Substitutions in an antibody Fv modelled against a penicillinase repressor

The starting design was an antibody Fv that sat across helices and loops of the Amnibacterium penicillinase repressor, touching it with both the heavy chain (HC) and the light chain (LC). All structures and outcomes here were computed by comparing predicted interfaces, and none was measured.

Target sequence: MVGRRAHGQLKTTVLTLLREADAPVTARMLLERWPAGDPVPAFTTVITVLTRLQQAGAVERIEGQEARFALRHVAGGVAAESMLAALFESADRGAALMSFAEQLDPRDLDLLRRAVGGPTP

Starting design: VH: QVQLVQSGAEVKKPGASVKVSCKASGYTFTDHPMNWVRQAPRQGLEWMGMIFPSEGEARYAQKFKDRVTMTRDTSTSTVYMELSSLRSEDTAVYYCARGPSVDEPDIPLDYWGQGTLVTVSS VL: DIVMTQTPLSLSVTPGQPASISCRSSESVEYDGDDTLLYWYLHKPGQPPQLLIYLASNRFSGVPDRFSGSGSGTDFTLKISRVEAEDVGVYYCMQDYTQPLTFGGGTKVEIK

Folding the sequences together gives this model.
Amino acid sequence: MVGRRAHGQLKTTVLTLLREADAPVTARMLLERWPAGDPVPAFTTVITVLTRLQQAGAVERIEGQEARFALRHVAGGVAAESMLAALFESADRGAALMSFAEQLDPRDLDLLRRAVGGPTP
Amino acid sequence: QVQLVQSGAEVKKPGASVKVSCKASGYTFTDHPMNWVRQAPRQGLEWMGMIFPSEGEARYAQKFKDRVTMTRDTSTSTVYMELSSLRSEDTAVYYCARGPSVDEPDIPLDYWGQGTLVTVSS
Amino acid sequence: DIVMTQTPLSLSVTPGQPASISCRSSESVEYDGDDTLLYWYLHKPGQPPQLLIYLASNRFSGVPDRFSGSGSGTDFTLKISRVEAEDVGVYYCMQDYTQPLTFGGGTKVEIK
Repeated sequence: MVGRRAHGQLKTTVLTLLREADAPVTARMLLERWPAGDPVPAFTTVITVLTRLQQAGAVERIEGQEARFALRHVAGGVAAESMLAALFESADRGAALMSFAEQLDPRDLDLLRRAVGGPTP
Repeated sequence: QVQLVQSGAEVKKPGASVKVSCKASGYTFTDHPMNWVRQAPRQGLEWMGMIFPSEGEARYAQKFKDRVTMTRDTSTSTVYMELSSLRSEDTAVYYCARGPSVDEPDIPLDYWGQGTLVTVSS
Repeated sequence: DIVMTQTPLSLSVTPGQPASISCRSSESVEYDGDDTLLYWYLHKPGQPPQLLIYLASNRFSGVPDRFSGSGSGTDFTLKISRVEAEDVGVYYCMQDYTQPLTFGGGTKVEIK
């Protein structure tokens, strides 16, 4: 397997475990459910990864006797992730973006224009 | 602020057991795991294991798993470490140390108890 | 288990002079190219260990700015820009990337 950097593997594993869970999970439960054959991370590592994912908006915390975590489902978040994945696999990102923009209906193009025109927070 | 107060020094004979306590205050006891670390004379620091106070689950270093038991009492915010089948090599200062939480991440051993000397002599 | 190797075993330092302590881990202690789960502790005589540096390079609250940590991957350094009498003790690096949590063998710092 050549040409792809192996980064974000711990983050990806955490996100996959959260996606596959039937209910919100604790950091301790992530350790219990860690994939067989992979080295199990320390608790501090899992907490650090969860905290960074929460700060990035990918994961939400649910309060209780012990904090639980789930994937954060914002409007359009799953769709945006899929669109970014498709874009990053394109051989020519500029061409892909131009074609995408050209094929948007007028209302969606206007929404995109407003979103892009704003200053970053 | 965060304070960890341990039980006093103990003298034991080989083959006995010892139970060291660590009373926590100044933070939400059930939000942070508690670690146990020891130091034998003229030796470095050695991690023994940790306990999650919310459910009482413990994880032990392989070296100690057959002889150590960690428990807690949430009503008194106290953790306990019991080491059985004591040997002279178990003579050490035993420390409790607080682990991270979601609200206070990144640091596995930020606050430490004062230490408890356990002496094992024939 | 991840083995942490410290050098030197001891340092004798003239007050006001710098000191440098090396720590090497047998495996990377960095997740995903992001945070490095490497820590430095000072164990002064008669006191419990105290945290100096977390995540390789961040000073813990109340730690003087003469202490600095650096490094990545498997090679780490703690520096004291000007050693003071209160800095005497044994310095330990520690990792909590994977269990078991492991410490280096320690570096004793003394005033000459």

With residues numbered sequentially along each chain, HC Pro33, Met50, Phe52 and Pro100 gathered around target Phe43. The third loops of both chains met at target Thr44, while the first LC loop lay against target Leu10 and Thr48. Acidic binder residues formed salt bridges with target Lys11, Arg28, Arg52 and Arg61. This design served as the initial lead.

The first candidate combined HC Ser101 to Tyr with LC Leu37 to Tyr, which was predicted to leave the Fv binding far less tightly. The serine had only grazed target Ile47, and the leucine had rested on target Thr45. Two large rings may have crowded the interface, but no reliable pose emerged to show this.

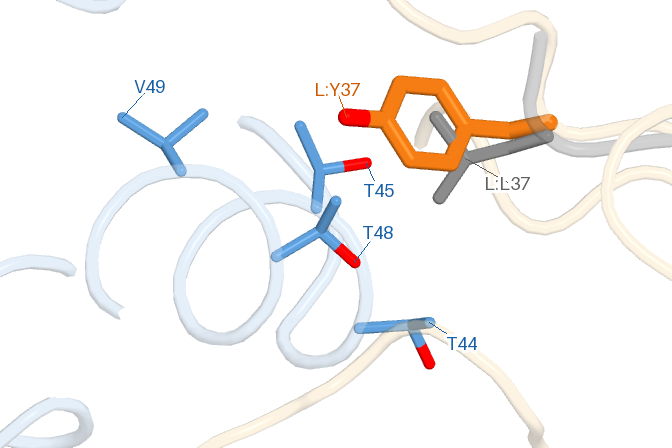
LC Leu37 to Tyr is overlaid on the earlier pose, with the old side chain gray, the new one orange, and target Thr44, Thr45, Thr48 and Val49 blue. Throughout, dashed lines are the polar contacts of just the one model drawn; the text counts only contacts that most of the models share.

With LC Asp96 to Ala, predicted binding was greatly diminished. Alanine kept the packing against target Thr44 and the backbone hydrogen bond to target Thr45, but lost the side-chain hydrogen bond to Thr44. The pose shifted, suggesting that aspartate had helped position the starting design.

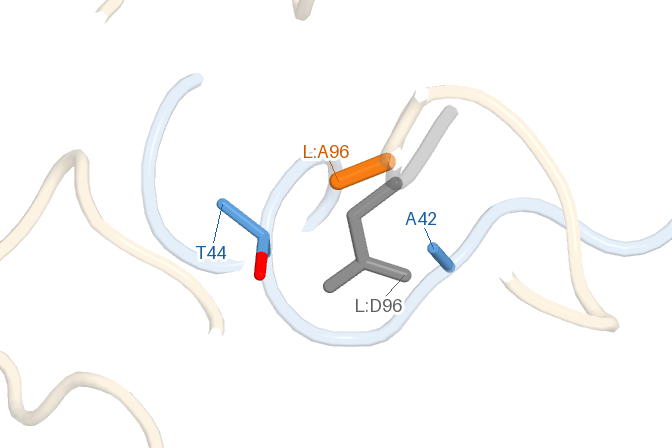
LC Asp96 to Ala is shown beside target Ala42 and Thr44.

Between the current lead and a candidate carrying HC Pro105 to Ala and HC Pro108 to Tyr, the lead was by far the better predicted binder. The prolines had touched target Thr51 and Thr44, respectively, and the candidate could not be placed with confidence. Proline restricts the backbone, so the loop may have lost a useful shape.

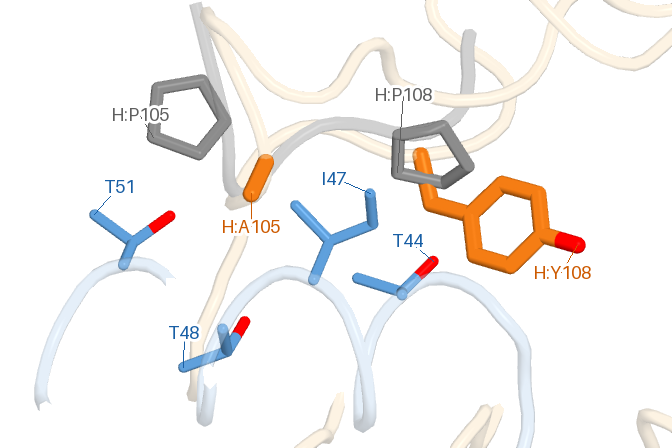
HC Pro105 to Ala and Pro108 to Tyr appear with target Thr44, Ile47, Thr48 and Thr51.

Introducing LC Tyr31 to Phe was expected to lower binding. The ring still lay against target Leu10, Thr48 and Val49, and now reached Lys11 too. Only a hydroxyl had been removed, and the contacts did not explain the loss.

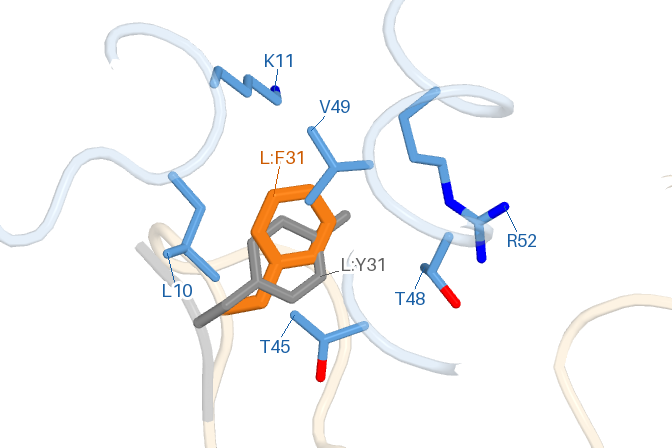
LC Tyr31 to Phe is shown among target Leu10, Lys11, Thr48 and Val49.

A candidate with HC Pro105 to Val and LC Asp32 to His was expected to bind far less avidly than the current lead. It had no dependable pose. The proline had met target Thr51, while the aspartate had hydrogen-bonded to the backbone of target Gln9, Leu10 and Lys11. A carboxylate suits a run of backbone amides better than histidine does, though either substitution could have been responsible.

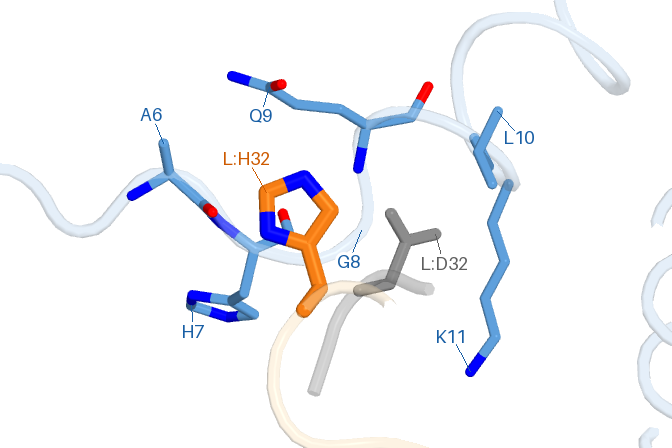
LC Asp32 to His is overlaid on the earlier pose beside target Ala6 through Lys11.

Introducing LC Asp34 to Glu, Asp96 to Ala and Thr98 to Leu together increased predicted affinity. LC Glu34 kept the salt bridge to target Lys11, and LC Ala96 retained only its backbone bond to target Thr45. Where threonine had skimmed target Val40 to Ala42, leucine packed against target Pro39, and neighbouring LC Gln99 gained a backbone hydrogen bond with target Val40. Since the alanine alone had been harmful, one or both partners presumably compensated. This candidate became the current lead.

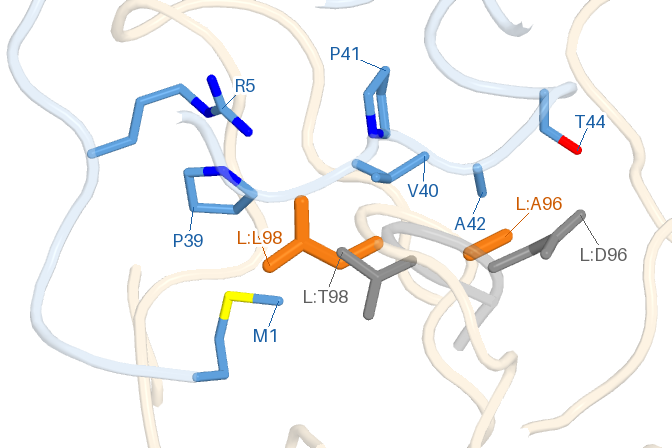
LC Asp96 to Ala and Thr98 to Leu appear with target Pro39 through Ala42 and Thr44.

HC Val102 to Ser, LC Tyr31 to Asp and LC Gln99 to Ile together were predicted to leave binding far weaker. Serine traded packing for hydrogen bonds to target Arg61, and isoleucine added packing on target Val40 and Ala42. Aspartate, however, scarcely reached target Leu10, Thr48 and Val49, which the ring had covered, and salt bridges to target Lys11 and Arg52 disappeared elsewhere. Losing the ring was a plausible cause, though it was not isolated.

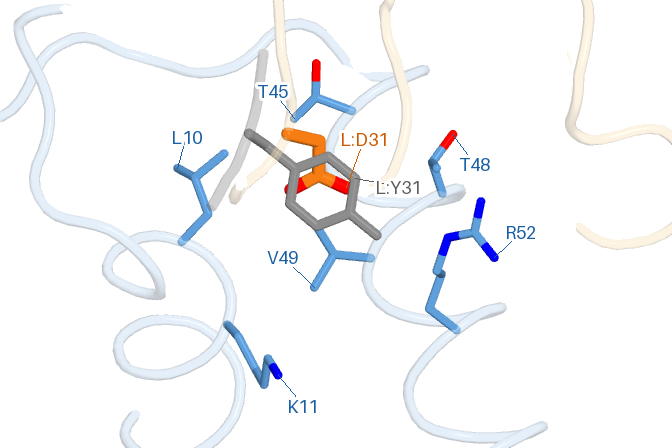
LC Tyr31 to Asp is shown with target Leu10, Lys11, Thr48 and Val49.

In the candidate with HC Pro100 to Arg, Pro105 to Thr and Pro108 to Ala, modelled binding fell sharply. HC Pro100 had lain against target Phe43 and Thr44, HC Pro108 against Thr44, and HC Pro105 only lightly against target Ile47 and Thr51. No trustworthy pose remained, again perhaps because the loop's shape had changed.

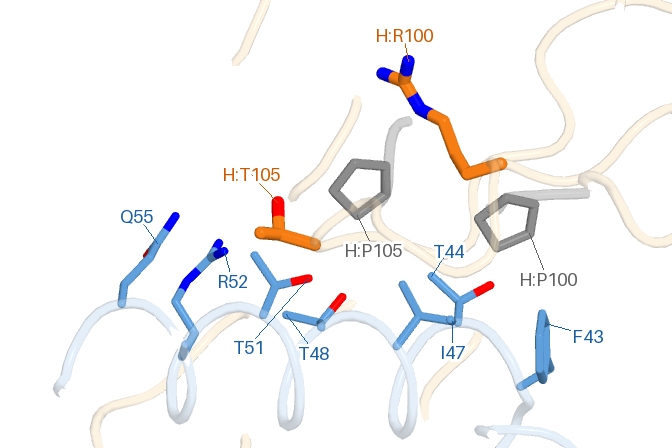
HC Pro105 to Thr and Pro100 to Arg are overlaid on the earlier pose near target Phe43, Thr44, Ile47 and Thr51.

Of the current lead and its LC Ala96 to Thr variant, the lead was predicted to bind much better. Threonine kept the backbone bond to target Thr45 and added contact with target Thr44, but HC Pro108 lost its own contact there. The branched side chain may have disturbed the meeting point of the two chains.

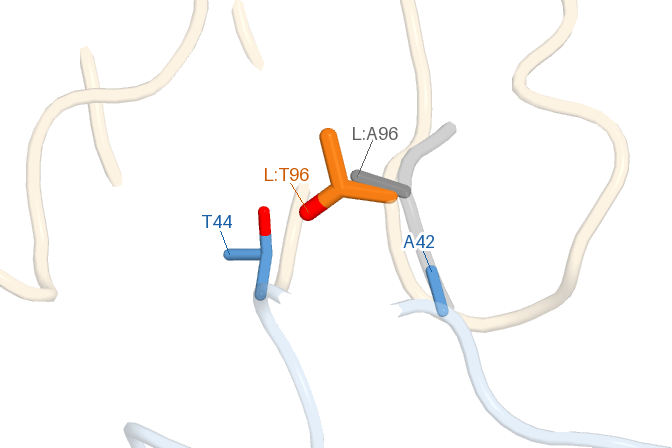
LC Ala96 to Thr is shown beside target Ala42 and Thr44.

Introducing HC Met50 to Tyr with HC Ile107 to Asn was expected to leave binding about the same. Tyrosine gave up methionine's packing on target Phe43 and merely brushed target Leu31, while asparagine lost a faint contact with target Thr44. Gains elsewhere, including a hydrogen bond from HC Arg59 to the target Leu31 backbone, may have offset the losses. Neither substitution was kept.

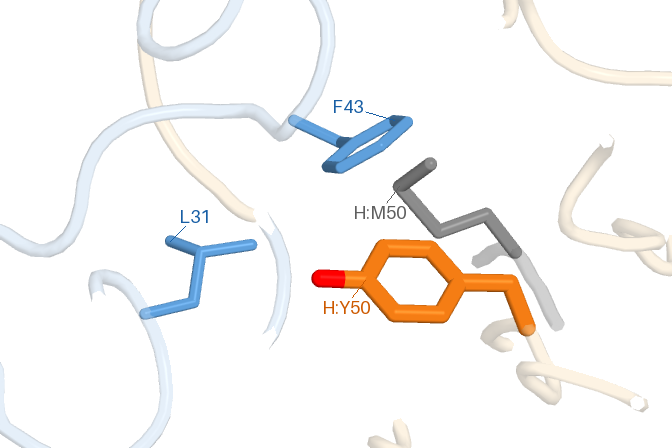
HC Met50 to Tyr appears with target Leu31 and Phe43.

The candidate with HC Glu55 to Ser and HC Val102 to Ser was predicted to bind more avidly than the current lead. HC Ser55 still touched target Arg28, giving up a salt bridge there but removing a negative charge near target Glu66. HC Ser102 exchanged packing on target Arg61, Ala67 and Phe69 for a backbone hydrogen bond to Arg61, and HC Ser54 switched its hydrogen bond from target Glu66 to Arg28. Reduced repulsion may have helped, though the two effects could not be separated. Both serines were carried into the new lead.

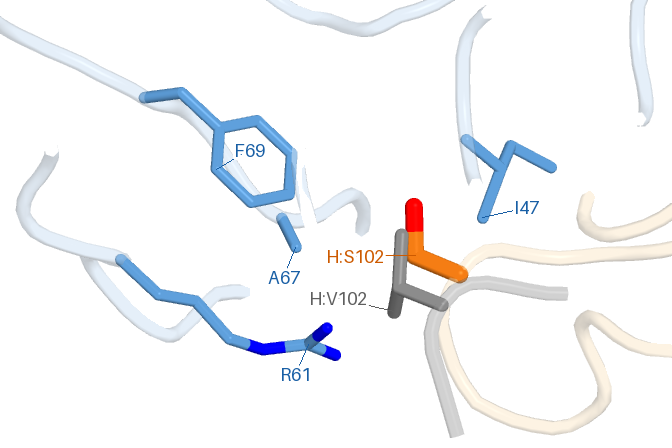
HC Val102 to Ser is shown with target Ile47, Arg61, Ala67 and Phe69.

Introducing HC Ser101 to Ile decreased computed affinity. Serine had brushed target Ile47, whereas isoleucine found no lasting contact, and HC Pro100 came away from target Thr44. As with the earlier tyrosine, extra bulk here may have unsettled the loop.

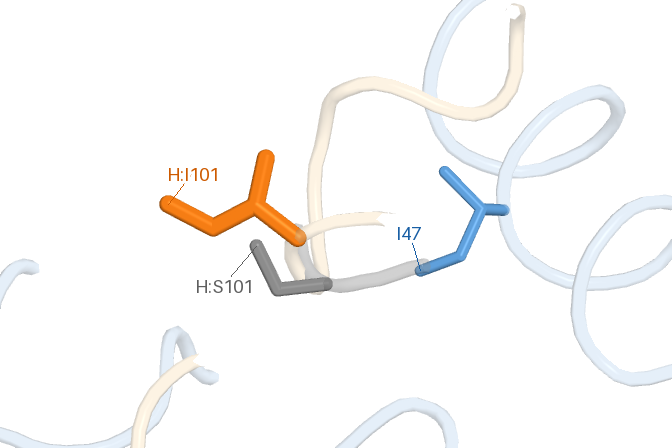
HC Ser101 to Ile appears beside target Ile47.

LC Ala96 to His was predicted to leave the Fv binding far less tightly. Histidine kept the backbone bond to target Thr45, packed against target Ala42 and Thr44, and hydrogen-bonded to the latter, while HC Pro100 lost contact with target Ile47. These mostly added contacts did not explain the drop, although the threonine result had also suggested limited room.

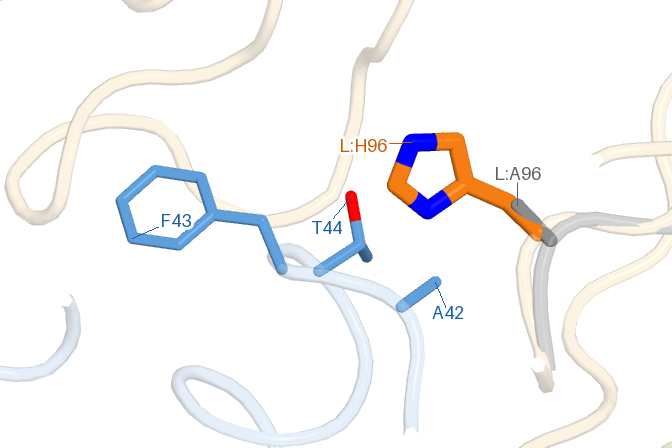
LC Ala96 to His is shown with target Ala42, Phe43 and Thr44.

With HC Ser102 to Gly, HC Pro108 to Thr and LC Leu37 to Phe, predicted binding was diminished. Glycine lost the hydrogen bond to target Arg61, and threonine, like the proline in this lead, hardly met target Thr44. Phenylalanine extended leucine's contact from target Thr44 to Thr45 and Thr48. A more flexible HC loop may have outweighed that extra packing.

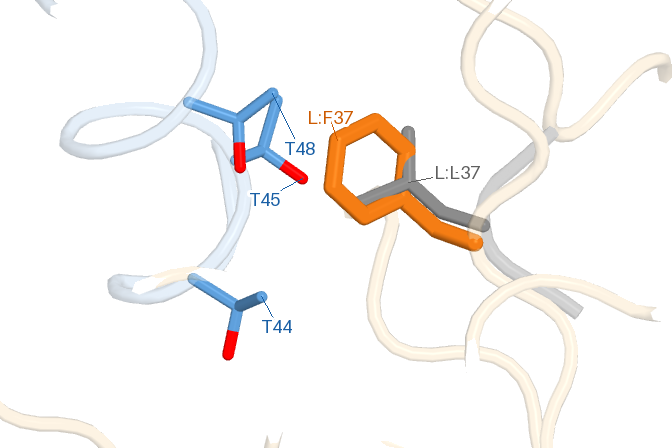
LC Leu37 to Phe appears with target Thr44, Thr45 and Thr48.

Between the current lead and its HC Glu57 to Phe variant, the better predicted binder was the variant. The glutamate had already lost its salt bridge to target Arg28 and sat near the like-charged target Glu32. Phenylalanine packed against that residue instead, plausibly replacing repulsion with useful contact. HC Arg59 also gained packing on target Val40, and HC Pro108 and LC Ala96 engaged target Thr44. The substitution was kept.

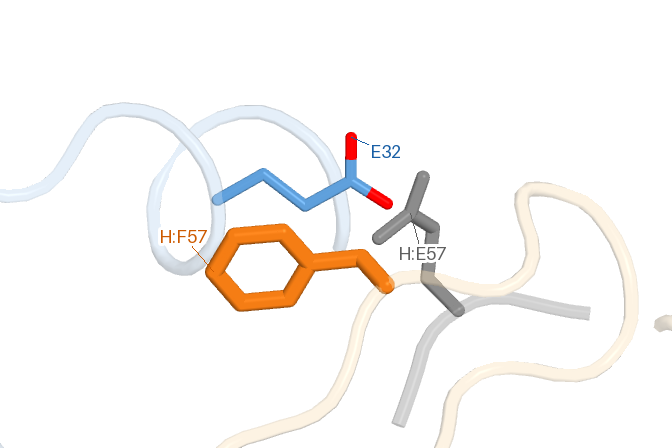
HC Glu57 to Phe is shown beside target Glu32.

That candidate was the best of the series and was predicted to bind far better than the start, with a confidently modelled interface. It carried HC Ser55, Phe57 and Ser102, and LC Glu34, Ala96 and Leu98.

Final design: VH: QVQLVQSGAEVKKPGASVKVSCKASGYTFTDHPMNWVRQAPRQGLEWMGMIFPSSGFARYAQKFKDRVTMTRDTSTSTVYMELSSLRSEDTAVYYCARGPSSDEPDIPLDYWGQGTLVTVSS VL: DIVMTQTPLSLSVTPGQPASISCRSSESVEYDGEDTLLYWYLHKPGQPPQLLIYLASNRFSGVPDRFSGSGSGTDFTLKISRVEAEDVGVYYCMQAYLQPLTFGGGTKVEIK

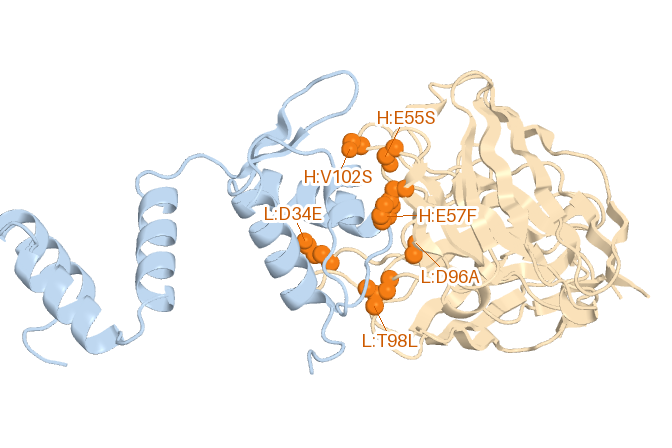
The whole final complex shows the target in pale blue and the binder in pale orange, with side chains that differ from the start as orange spheres.

Overall, the predictions favored aromatic and proline packing around target Phe43 and Thr44, supplied by HC Pro33, Phe52, Pro100 and Pro108. They favored tyrosine at LC 31 and, as part of a combination, leucine at LC 98 against target Pro39, with backbone hydrogen bonds tying LC 96, 97 and 99 to the target between Val40 and Thr45. Acidic side chains suited LC 34 and 35, facing target Arg52, and HC 103, facing target Arg61. Near target Glu32 and Glu66, neutral residues fared better: phenylalanine at HC 57, and serine at HC 55 when paired with serine at HC 102. The predictions argued against bulk at HC 101, threonine or histidine at LC 96, and alanine there without its accompanying substitutions. Replacing the prolines of the third HC loop or putting a ring at LC 37 also fared poorly, although those changes were tested only in combinations.